Mutating an antibody Fv against a Caldicellulosiruptor regulatory domain protein

Target, possibly one domain of the full protein: MKKIELLKQDMDKVIKEIFMIAIDILGGPKKLVEYKRLTWLASLMEAIFVIYLHNEENKSADEIAEFLGISSQTAKTILQSKPEYAQMKLENSESSEKTHIAGGIAKIAYKKWKEENEKGSMAV

Starting Fv: VH: QVQLQQPGAELVRPGASVKLSCKASGYNFDFHFINWFKQRPDQGLEWIGRIFPFESDTHYNQKFKDKAILTVDRSSSTAYMQLSSLTSEDSAVYYCTRNSSPISPFDPFDYWGQGTSVTVSS VL: DVVMTQTPLSLPVSLGDQASISCRSSQTLLDNNGINYLHWYLQKPGQSPKLLIYKASNRASGVPDRFSGSGSGTDFTLKISRVEAEDLGVYFCSQSFTLTPTFGGGTKLEIK

In silico complex, binder last:
Amino acid sequence: MKKIELLKQDMDKVIKEIFMIAIDILGGPKKLVEYKRLTWLASLMEAIFVIYLHNEENKSADEIAEFLGISSQTAKTILQSKPEYAQMKLENSESSEKTHIAGGIAKIAYKKWKEENEKGSMAV
Amino acid sequence: QVQLQQPGAELVRPGASVKLSCKASGYNFDFHFINWFKQRPDQGLEWIGRIFPFESDTHYNQKFKDKAILTVDRSSSTAYMQLSSLTSEDSAVYYCTRNSSPISPFDPFDYWGQGTSVTVSS
Amino acid sequence: DVVMTQTPLSLPVSLGDQASISCRSSQTLLDNNGINYLHWYLQKPGQSPKLLIYKASNRASGVPDRFSGSGSGTDFTLKISRVEAEDLGVYFCSQSFTLTPTFGGGTKLEIK
């Protein structure tokens, strides 16, 4: 019971850290307010969770979908996205493109987080 | 203050190579594309290519793919362009510049280096 | 590549005049969401280009309100309501609609 709660708290902390990196990638808080279209935040959080569970917890797309309460196709789309999709036009993107773009941004943010986490482990 | 610093001039001989530098400061170097442009005195600006520093992902104008190589050193926030097999046609001012928004190659170029004047002479 | 055509190539003015520069693209620069990927730069003698107007009509930081941009699709205009000495130089339009950005040939704004 207590171990499960600590693991949940650790995961939430890590997801928040990756999310803040993704916020910086999107240009920081001021840029997000200026865009008026903040739907990226919800999609981005979802994509970060999917990427984290796959890479750090070794979950399949179907296991991730069940865990998060999302469709298996959404999880698969995020896992199949490429960082290059983050280079698509961000402003006013159509809904069908947002999952690929969010997946691309999330993969870049996750990779940056891994770099920082490795440096932190070495700095002891 | 966002700044891109380039050396002022390079004098090189035909057939040689030169490596131009562009040192960035005042922003997160990892996540803005660095673009390179060629400008000759009586001609407009020609796009050579861009690099995304975090991934070292490069995109080249087909005209320059056998002429230019773009690299970065993320630890020093410095972008490089190597020009090879230099001829008189390569004598120009070369600029580095960044796209204004992170990760987007579709935004304008808001900060420019001062330019490096490359002169190829025998 | 998207061809950017500027007119005139040279624009002699007196200080205080209104100036107008035209830019035409070989394809539309308007995306499905109403954004025009057309930008204006000024290159003063001996200097690098400096962003003036982005996305057709937005002034960059520090740009005086005597500069205005207008147009959409394939036809764009830069206007200077009252030319000052610091405005002299070469004006470029540029597109970032495609992955290969291109610039117009420039318009030299100079004193009569």

The site combined helical and loop surfaces of the target. Ile21, Ile25 and Ile108 formed a hydrophobic patch beside the charged Lys111, Lys112 and Glu115. Lys31, Glu34, Tyr35 and Arg37 offered a more polar helical surface, and Ala86 and Gln87 led into a loop running from Met88 to Asn92. All structures and changes in binding described here were predicted, not measured.

Antibody residues are marked VH or VL and numbered sequentially along each chain; unmarked residues belong to the target. Each design was made from, and compared with, the best one so far, called the incumbent.

The first design carried VH p.Phe31Ile/p.Ser101Thr. VH Phe31, in CDR-H1, had rested on Ile25, Ile108 and Lys112, while VH Ser101, in CDR-H3, only grazed Lys31 and Tyr35. The modelled interaction became far weaker, and no reliable pose emerged. Isoleucine may have covered the hydrophobic patch less well than a flat ring, although the two mutations could not be separated.

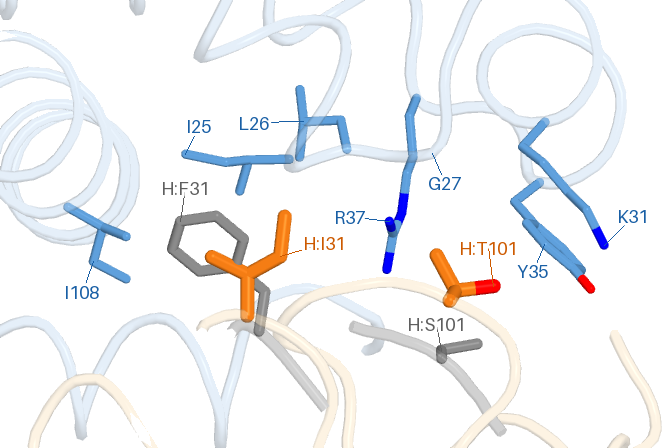
VH p.Phe31Ile/p.Ser101Thr near Ile25, Lys31, Tyr35 and Ile108, with old side chains in gray, new ones in orange and target residues in blue. Each close-up shows one of several predicted models, with close polar atoms joined by dashes; some don't hold up in repeat predictions, and the text doesn't count them.

VH p.Phe54Lys/p.Ile103Leu/p.Phe106Gln changed a set of hydrophobic contacts. VH Phe54, in CDR-H2, had lain against Ile108, Lys111, Lys112 and Glu115. In CDR-H3, VH Ile103 had touched Ile25, Leu90 and Ile105, and VH Phe106 had touched Met88 and Lys89. This design was far inferior by the score and could not be placed with confidence. Losing both rings and bringing a positive charge toward the target's lysines were plausible causes.

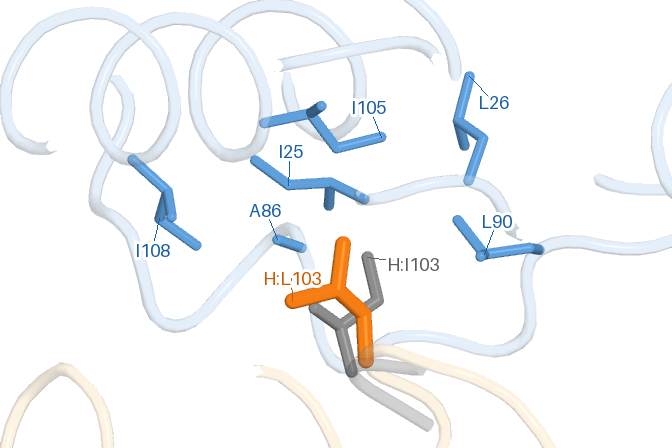
VH p.Ile103Leu overlaid on the incumbent's pose, near Ile25, Leu90, Ile105 and Ile108.

In VH p.Ile103Thr with VL p.Tyr37Leu, the same isoleucine was replaced along with a CDR-L1 tyrosine that had leaned on Lys89. The modelled interaction weakened. VH Thr103 stayed against Ile25 and Leu90 and hydrogen-bonded to the Ile25 backbone, but lost Ile105, and VL Leu37 made no lasting contact. New contacts elsewhere, including a hydrogen bond from VH Ser101 to Arg37, apparently did not repay the lost packing.

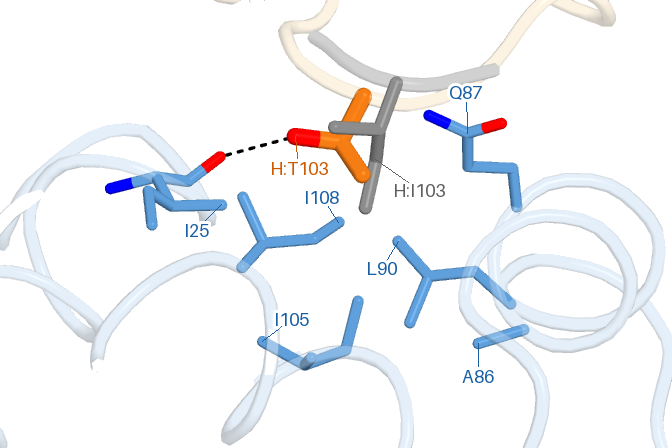
VH p.Ile103Thr among Ile25, Ala86, Leu90 and Ile105.

VH p.Phe54Trp with VL p.Tyr37Phe enlarged the ring beside Ile108 and Lys111 and removed the hydroxyl from the ring on Lys89. By the score the result was far inferior, with no dependable pose. Both positions remained aromatic, so the exact ring size or the hydroxyl may have mattered.

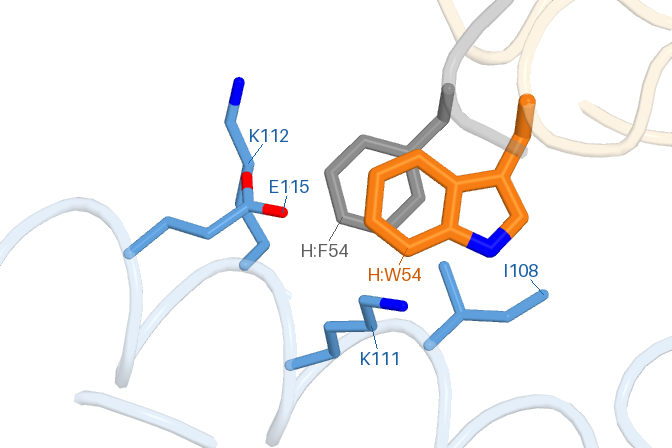
VH p.Phe54Trp beside Ile108, Lys111, Lys112 and Glu115.

Next came VH p.Phe33Leu with VL p.Asn33Thr/p.Leu99Glu. VH Phe33 had packed against Gln87, VL Asn33 had touched Asn92 and hydrogen-bonded to its backbone, and VL Leu99 had no steady partner. The modelled interaction grew stronger, and this design became the incumbent. VH Leu33 only brushed Gln87, VL Thr33 rested on Glu91, and VL Glu99 stayed clear of the target. Elsewhere, VH Phe52 met Ile108, VH Glu55 met Pro83, and the VH Ser100 backbone hydrogen-bonded to Lys31. The gain may therefore have come from a reseating of the Fv.

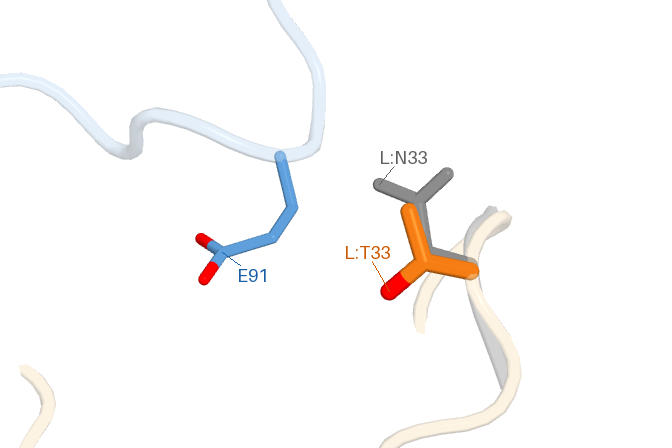
VL p.Asn33Thr beside Glu91, with the earlier Fv overlaid on the new pose.

VH p.Ile103Val with VL p.Asp31Gly shortened the side chain now lying on Ile25 and Ala86 and removed an acid near the like-charged Glu91. The modelled interaction fell off sharply, leaving no trustworthy pose. Any relief of repulsion was perhaps outweighed by poorer packing or by glycine loosening CDR-L1.

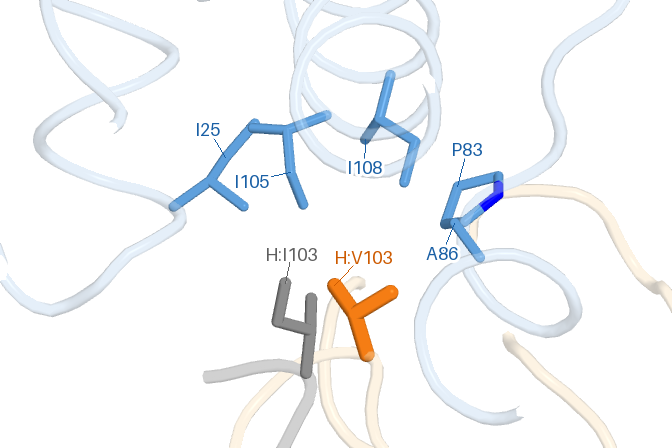
VH p.Ile103Val near Ile25, Ala86, Ile105 and Ile108.

VH p.Asp30Asn/p.Asp57Pro/p.Pro102Val altered every heavy-chain CDR. VH Asp30 had formed a salt bridge with Lys112 while sitting near Glu115, VH Asp57 had hydrogen-bonded to Gln87, and VH Pro102 had lain on Ile25 and Gly27. The design scored as far inferior, and its placement was uncertain. It gave up a charge pair and a hydrogen-bonding side chain, and adding one proline while removing another could have reshaped the loops.

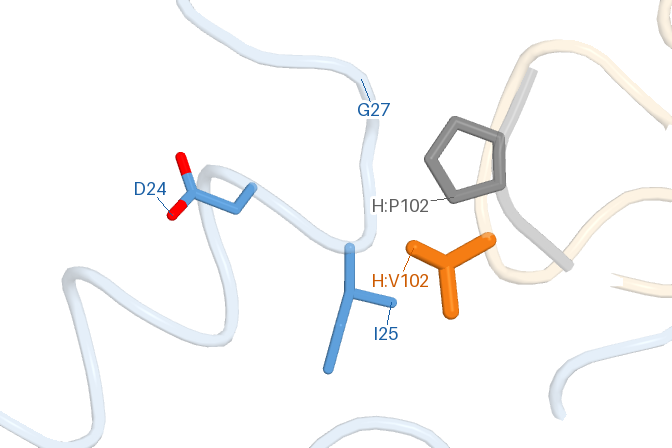
VH p.Pro102Val next to Asp24, Ile25 and Gly27.

VH p.Asp30His/p.Leu33Arg replaced the acid paired with Lys112 and the leucine skimming Gln87. A much weaker modelled interaction followed, without a credible pose. Histidine, like asparagine before it, could not supply a negative charge for Lys112, and the long arginine may also have crowded the interface.

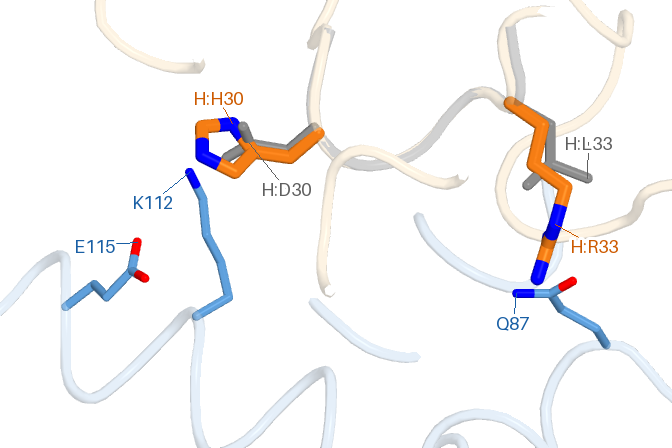
VH p.Asp30His/p.Leu33Arg overlaid on the incumbent's pose, with Gln87, Lys112 and Glu115.

In VH p.Phe52Ser/p.Ile103Glu with VL p.Asp31Glu, the outgoing residues had respectively touched Ile108, packed against Ile25 and Ala86, and sat near Glu91. This combination proved far inferior by the score and yielded no convincing pose. Serine and glutamate were probably poor partners for the hydrophobic patch, where burying a charge would be costly, and the VL mutation kept an acid near Glu91.

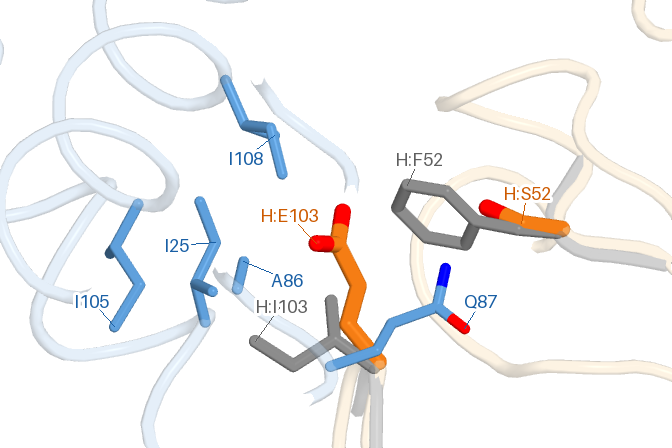
VH p.Phe52Ser/p.Ile103Glu overlaid on the incumbent's pose, near Ile25, Ala86 and Ile108.

VH p.Pro105Tyr/p.Phe106His was combined with VL p.Tyr54Ala. VH Pro105 had rested on Gln87 and VH Phe106 on Met88 and Lys89, while the framework residue VL Tyr54 had hydrogen-bonded to Glu34. The modelled interaction got weaker. VH Tyr105 kept Gln87 and VH Ile103 regained Ile105, but VH His106 held only Lys89, VL Ala54 lost touch with the target, and the backbone hydrogen bond from VL Phe97 to Lys89 disappeared. A looser hold on the loop and on Glu34 was the likely cost.

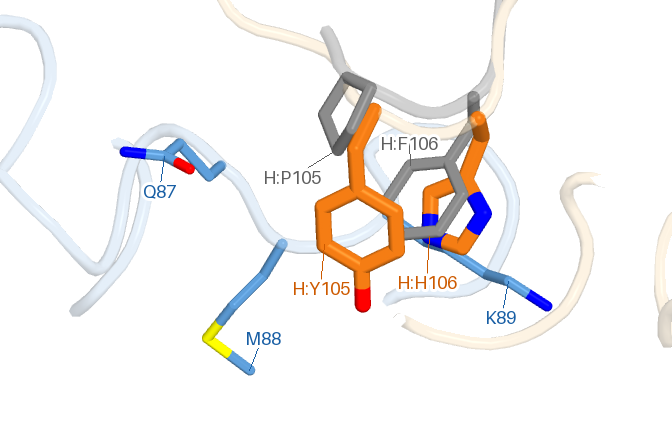
VH p.Pro105Tyr/p.Phe106His against Gln87, Met88 and Lys89.

VH p.Leu33Phe/p.Ser104Asn with VL p.Asn32Asp restored the original ring where leucine had skimmed Gln87. VH Ser104 had lacked a steady contact, and VL Asn32 had grazed Glu91 and Asn92. The design was inferior by the score. VH Phe33 packed against Gln87 again, VH Asn104 brushed Arg37 and Leu90, and VL Asp32 made no stable contact. VH Glu55 lost Pro83, while VH Arg98 approached Lys31 and VL Lys55 approached Arg37. These like-charge pairings may have contributed, but the contacts gave no clear cause.

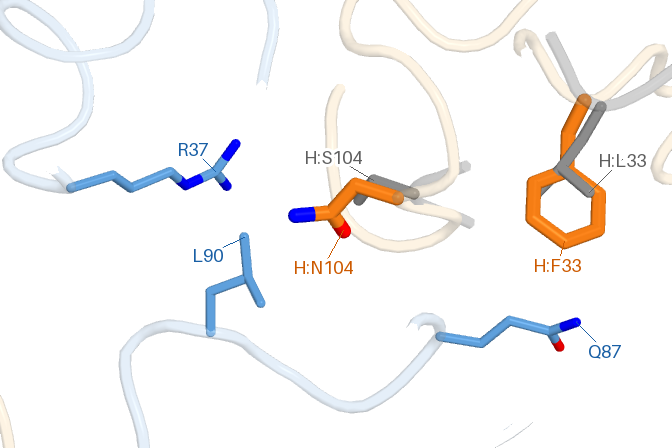
VH p.Leu33Phe/p.Ser104Asn with Arg37, Gln87 and Leu90.

VH p.Phe54Leu with VL p.Asn32Asp/p.Thr33Asp replaced the ring spanning Ile108, Lys111, Lys112 and Glu115, the asparagine grazing Glu91 and Asn92, and the threonine on Glu91. The modelled interaction weakened greatly. VH Leu54 reached only Lys111, and VH Phe31 also lost Ile108. VL Asp32 and VL Asp33 made hydrogen bonds involving backbone atoms, with Glu91 and Lys36 respectively, but both sat by the acidic Glu91. Lost packing and charge repulsion probably acted together.

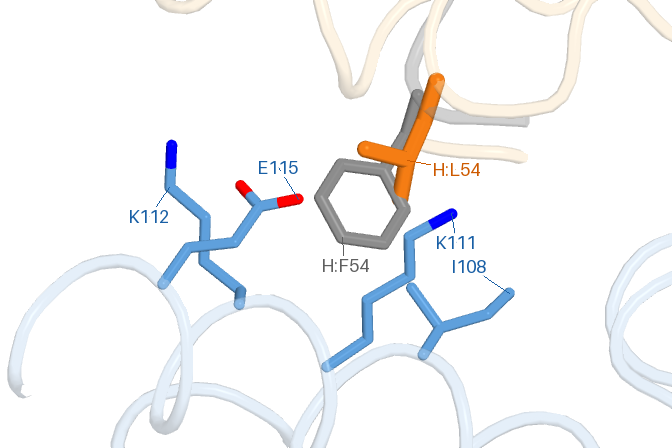
VH p.Phe54Leu beside Ile108, Lys111, Lys112 and Glu115.

VH p.Ser100Asp with VL p.Phe97Gln changed CDR-H3 and CDR-L3 residues that had made backbone hydrogen bonds, to Lys31 and Lys89 respectively. The result was superior by the score and took over as incumbent. VH Asp100 packed against Lys31 and Tyr35 and hydrogen-bonded to Tyr35, while VL Gln97 kept the backbone bond to Lys89 and added a side-chain one. VH Ser101 gained contact with Lys31 and a hydrogen bond to Arg37, and VH Asp107 met Tyr35. Both new side chains could accept hydrogen bonds, which likely suited these lysine-bearing surfaces, though neither was tested alone.

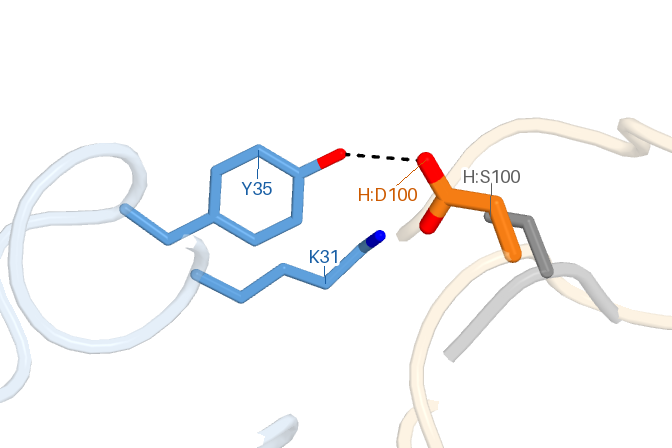
VH p.Ser100Asp with Lys31 and Tyr35.

VH p.Phe31Gly/p.Ser101Phe removed the ring lying on Ile21, Ile25, Ile108 and Lys112 and replaced the serine that touched Lys31 and Tyr35 and hydrogen-bonded to Arg37. The modelled interaction was much weaker. VH Gly31 had no steady contact, whereas VH Phe101 packed against Lys31, Tyr35, Arg37 and Leu90. VH Asp100 lost its packing on Lys31, VH Asp107 lost Tyr35, and VH Arg98 drew near Lys31. The new ring seemed to disturb its neighbors while the hydrophobic patch lost part of its cover.

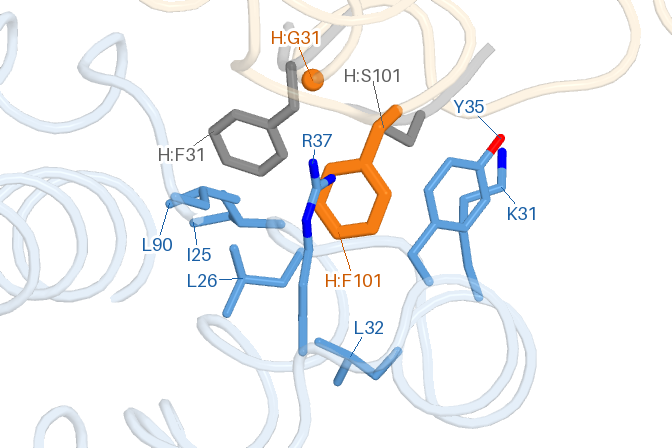
VH p.Phe31Gly/p.Ser101Phe near Ile25, Lys31, Tyr35, Arg37 and Leu90.

VH p.Ser101Thr/p.Ser104Asn replaced that same serine, with its contacts to Lys31, Tyr35 and Arg37, and another that just reached Arg37. The modelled interaction strengthened, making this the incumbent. VH Thr101 stayed on Lys31 and Tyr35 without the Arg37 hydrogen bond, and VH Asn104 brushed Arg37 and Leu90. VH Asp100 now formed a salt bridge with Lys31, VL Ile35 met Glu91 and VL Tyr54 met Tyr35, although contacts from VH Glu55 to Pro83 and VL Asn32 to Asn92 lapsed. The benefit may have been indirect, through the positioning of CDR-H3. Both mutations had appeared in inferior designs, suggesting that their earlier partners or backgrounds had been responsible.

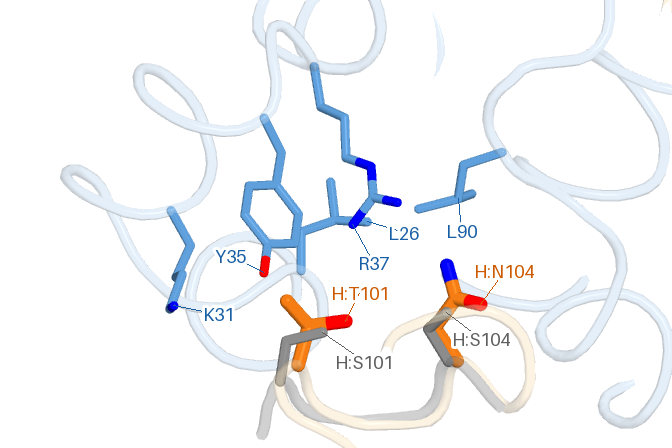
VH p.Ser101Thr/p.Ser104Asn near Lys31, Tyr35, Arg37 and Leu90.

That design was the best overall, far superior to the start by the score and with a confidently predicted interface. It carried VH p.Phe33Leu/p.Ser100Asp/p.Ser101Thr/p.Ser104Asn and VL p.Asn33Thr/p.Phe97Gln/p.Leu99Glu.

Final Fv: VH: QVQLQQPGAELVRPGASVKLSCKASGYNFDFHLINWFKQRPDQGLEWIGRIFPFESDTHYNQKFKDKAILTVDRSSSTAYMQLSSLTSEDSAVYYCTRNDTPINPFDPFDYWGQGTSVTVSS VL: DVVMTQTPLSLPVSLGDQASISCRSSQTLLDNTGINYLHWYLQKPGQSPKLLIYKASNRASGVPDRFSGSGSGTDFTLKISRVEAEDLGVYFCSQSQTETPTFGGGTKLEIK

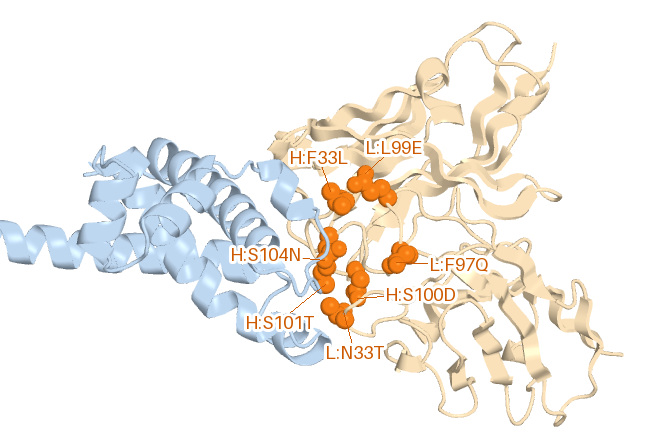
The whole final complex, with the target in pale blue, the Fv in pale orange and side chains that differ from the start as orange spheres.

Because mutations always came in groups, preferences at single positions remained inferences. The predictions favored covering the patch around Ile25 and Ile108 with phenylalanines at VH 31, 52 and 54, proline at VH 102 and isoleucine at VH 103. Around it they favored acids facing basic residues: VH Asp30 with Lys112, VH Glu55 with Lys111, VH Asp100 with Lys31 and VH Asp107 with Arg37. A small side chain such as threonine suited VH 101, against Lys31 and Tyr35. Along the stretch from Gln87 to Glu91, they favored VH Phe106 and VL Tyr37 for packing, VH Asp57 and VL Gln97 for hydrogen bonds, and VL Lys55 as a counter-charge to Glu91.

The predictions argued against shrinking, enlarging or adding polarity to the side chains on the hydrophobic patch, even by conservative swaps. They also disfavored designs that removed the acid facing Lys112, put a bulky ring at VH 101 or added acids beside Glu91.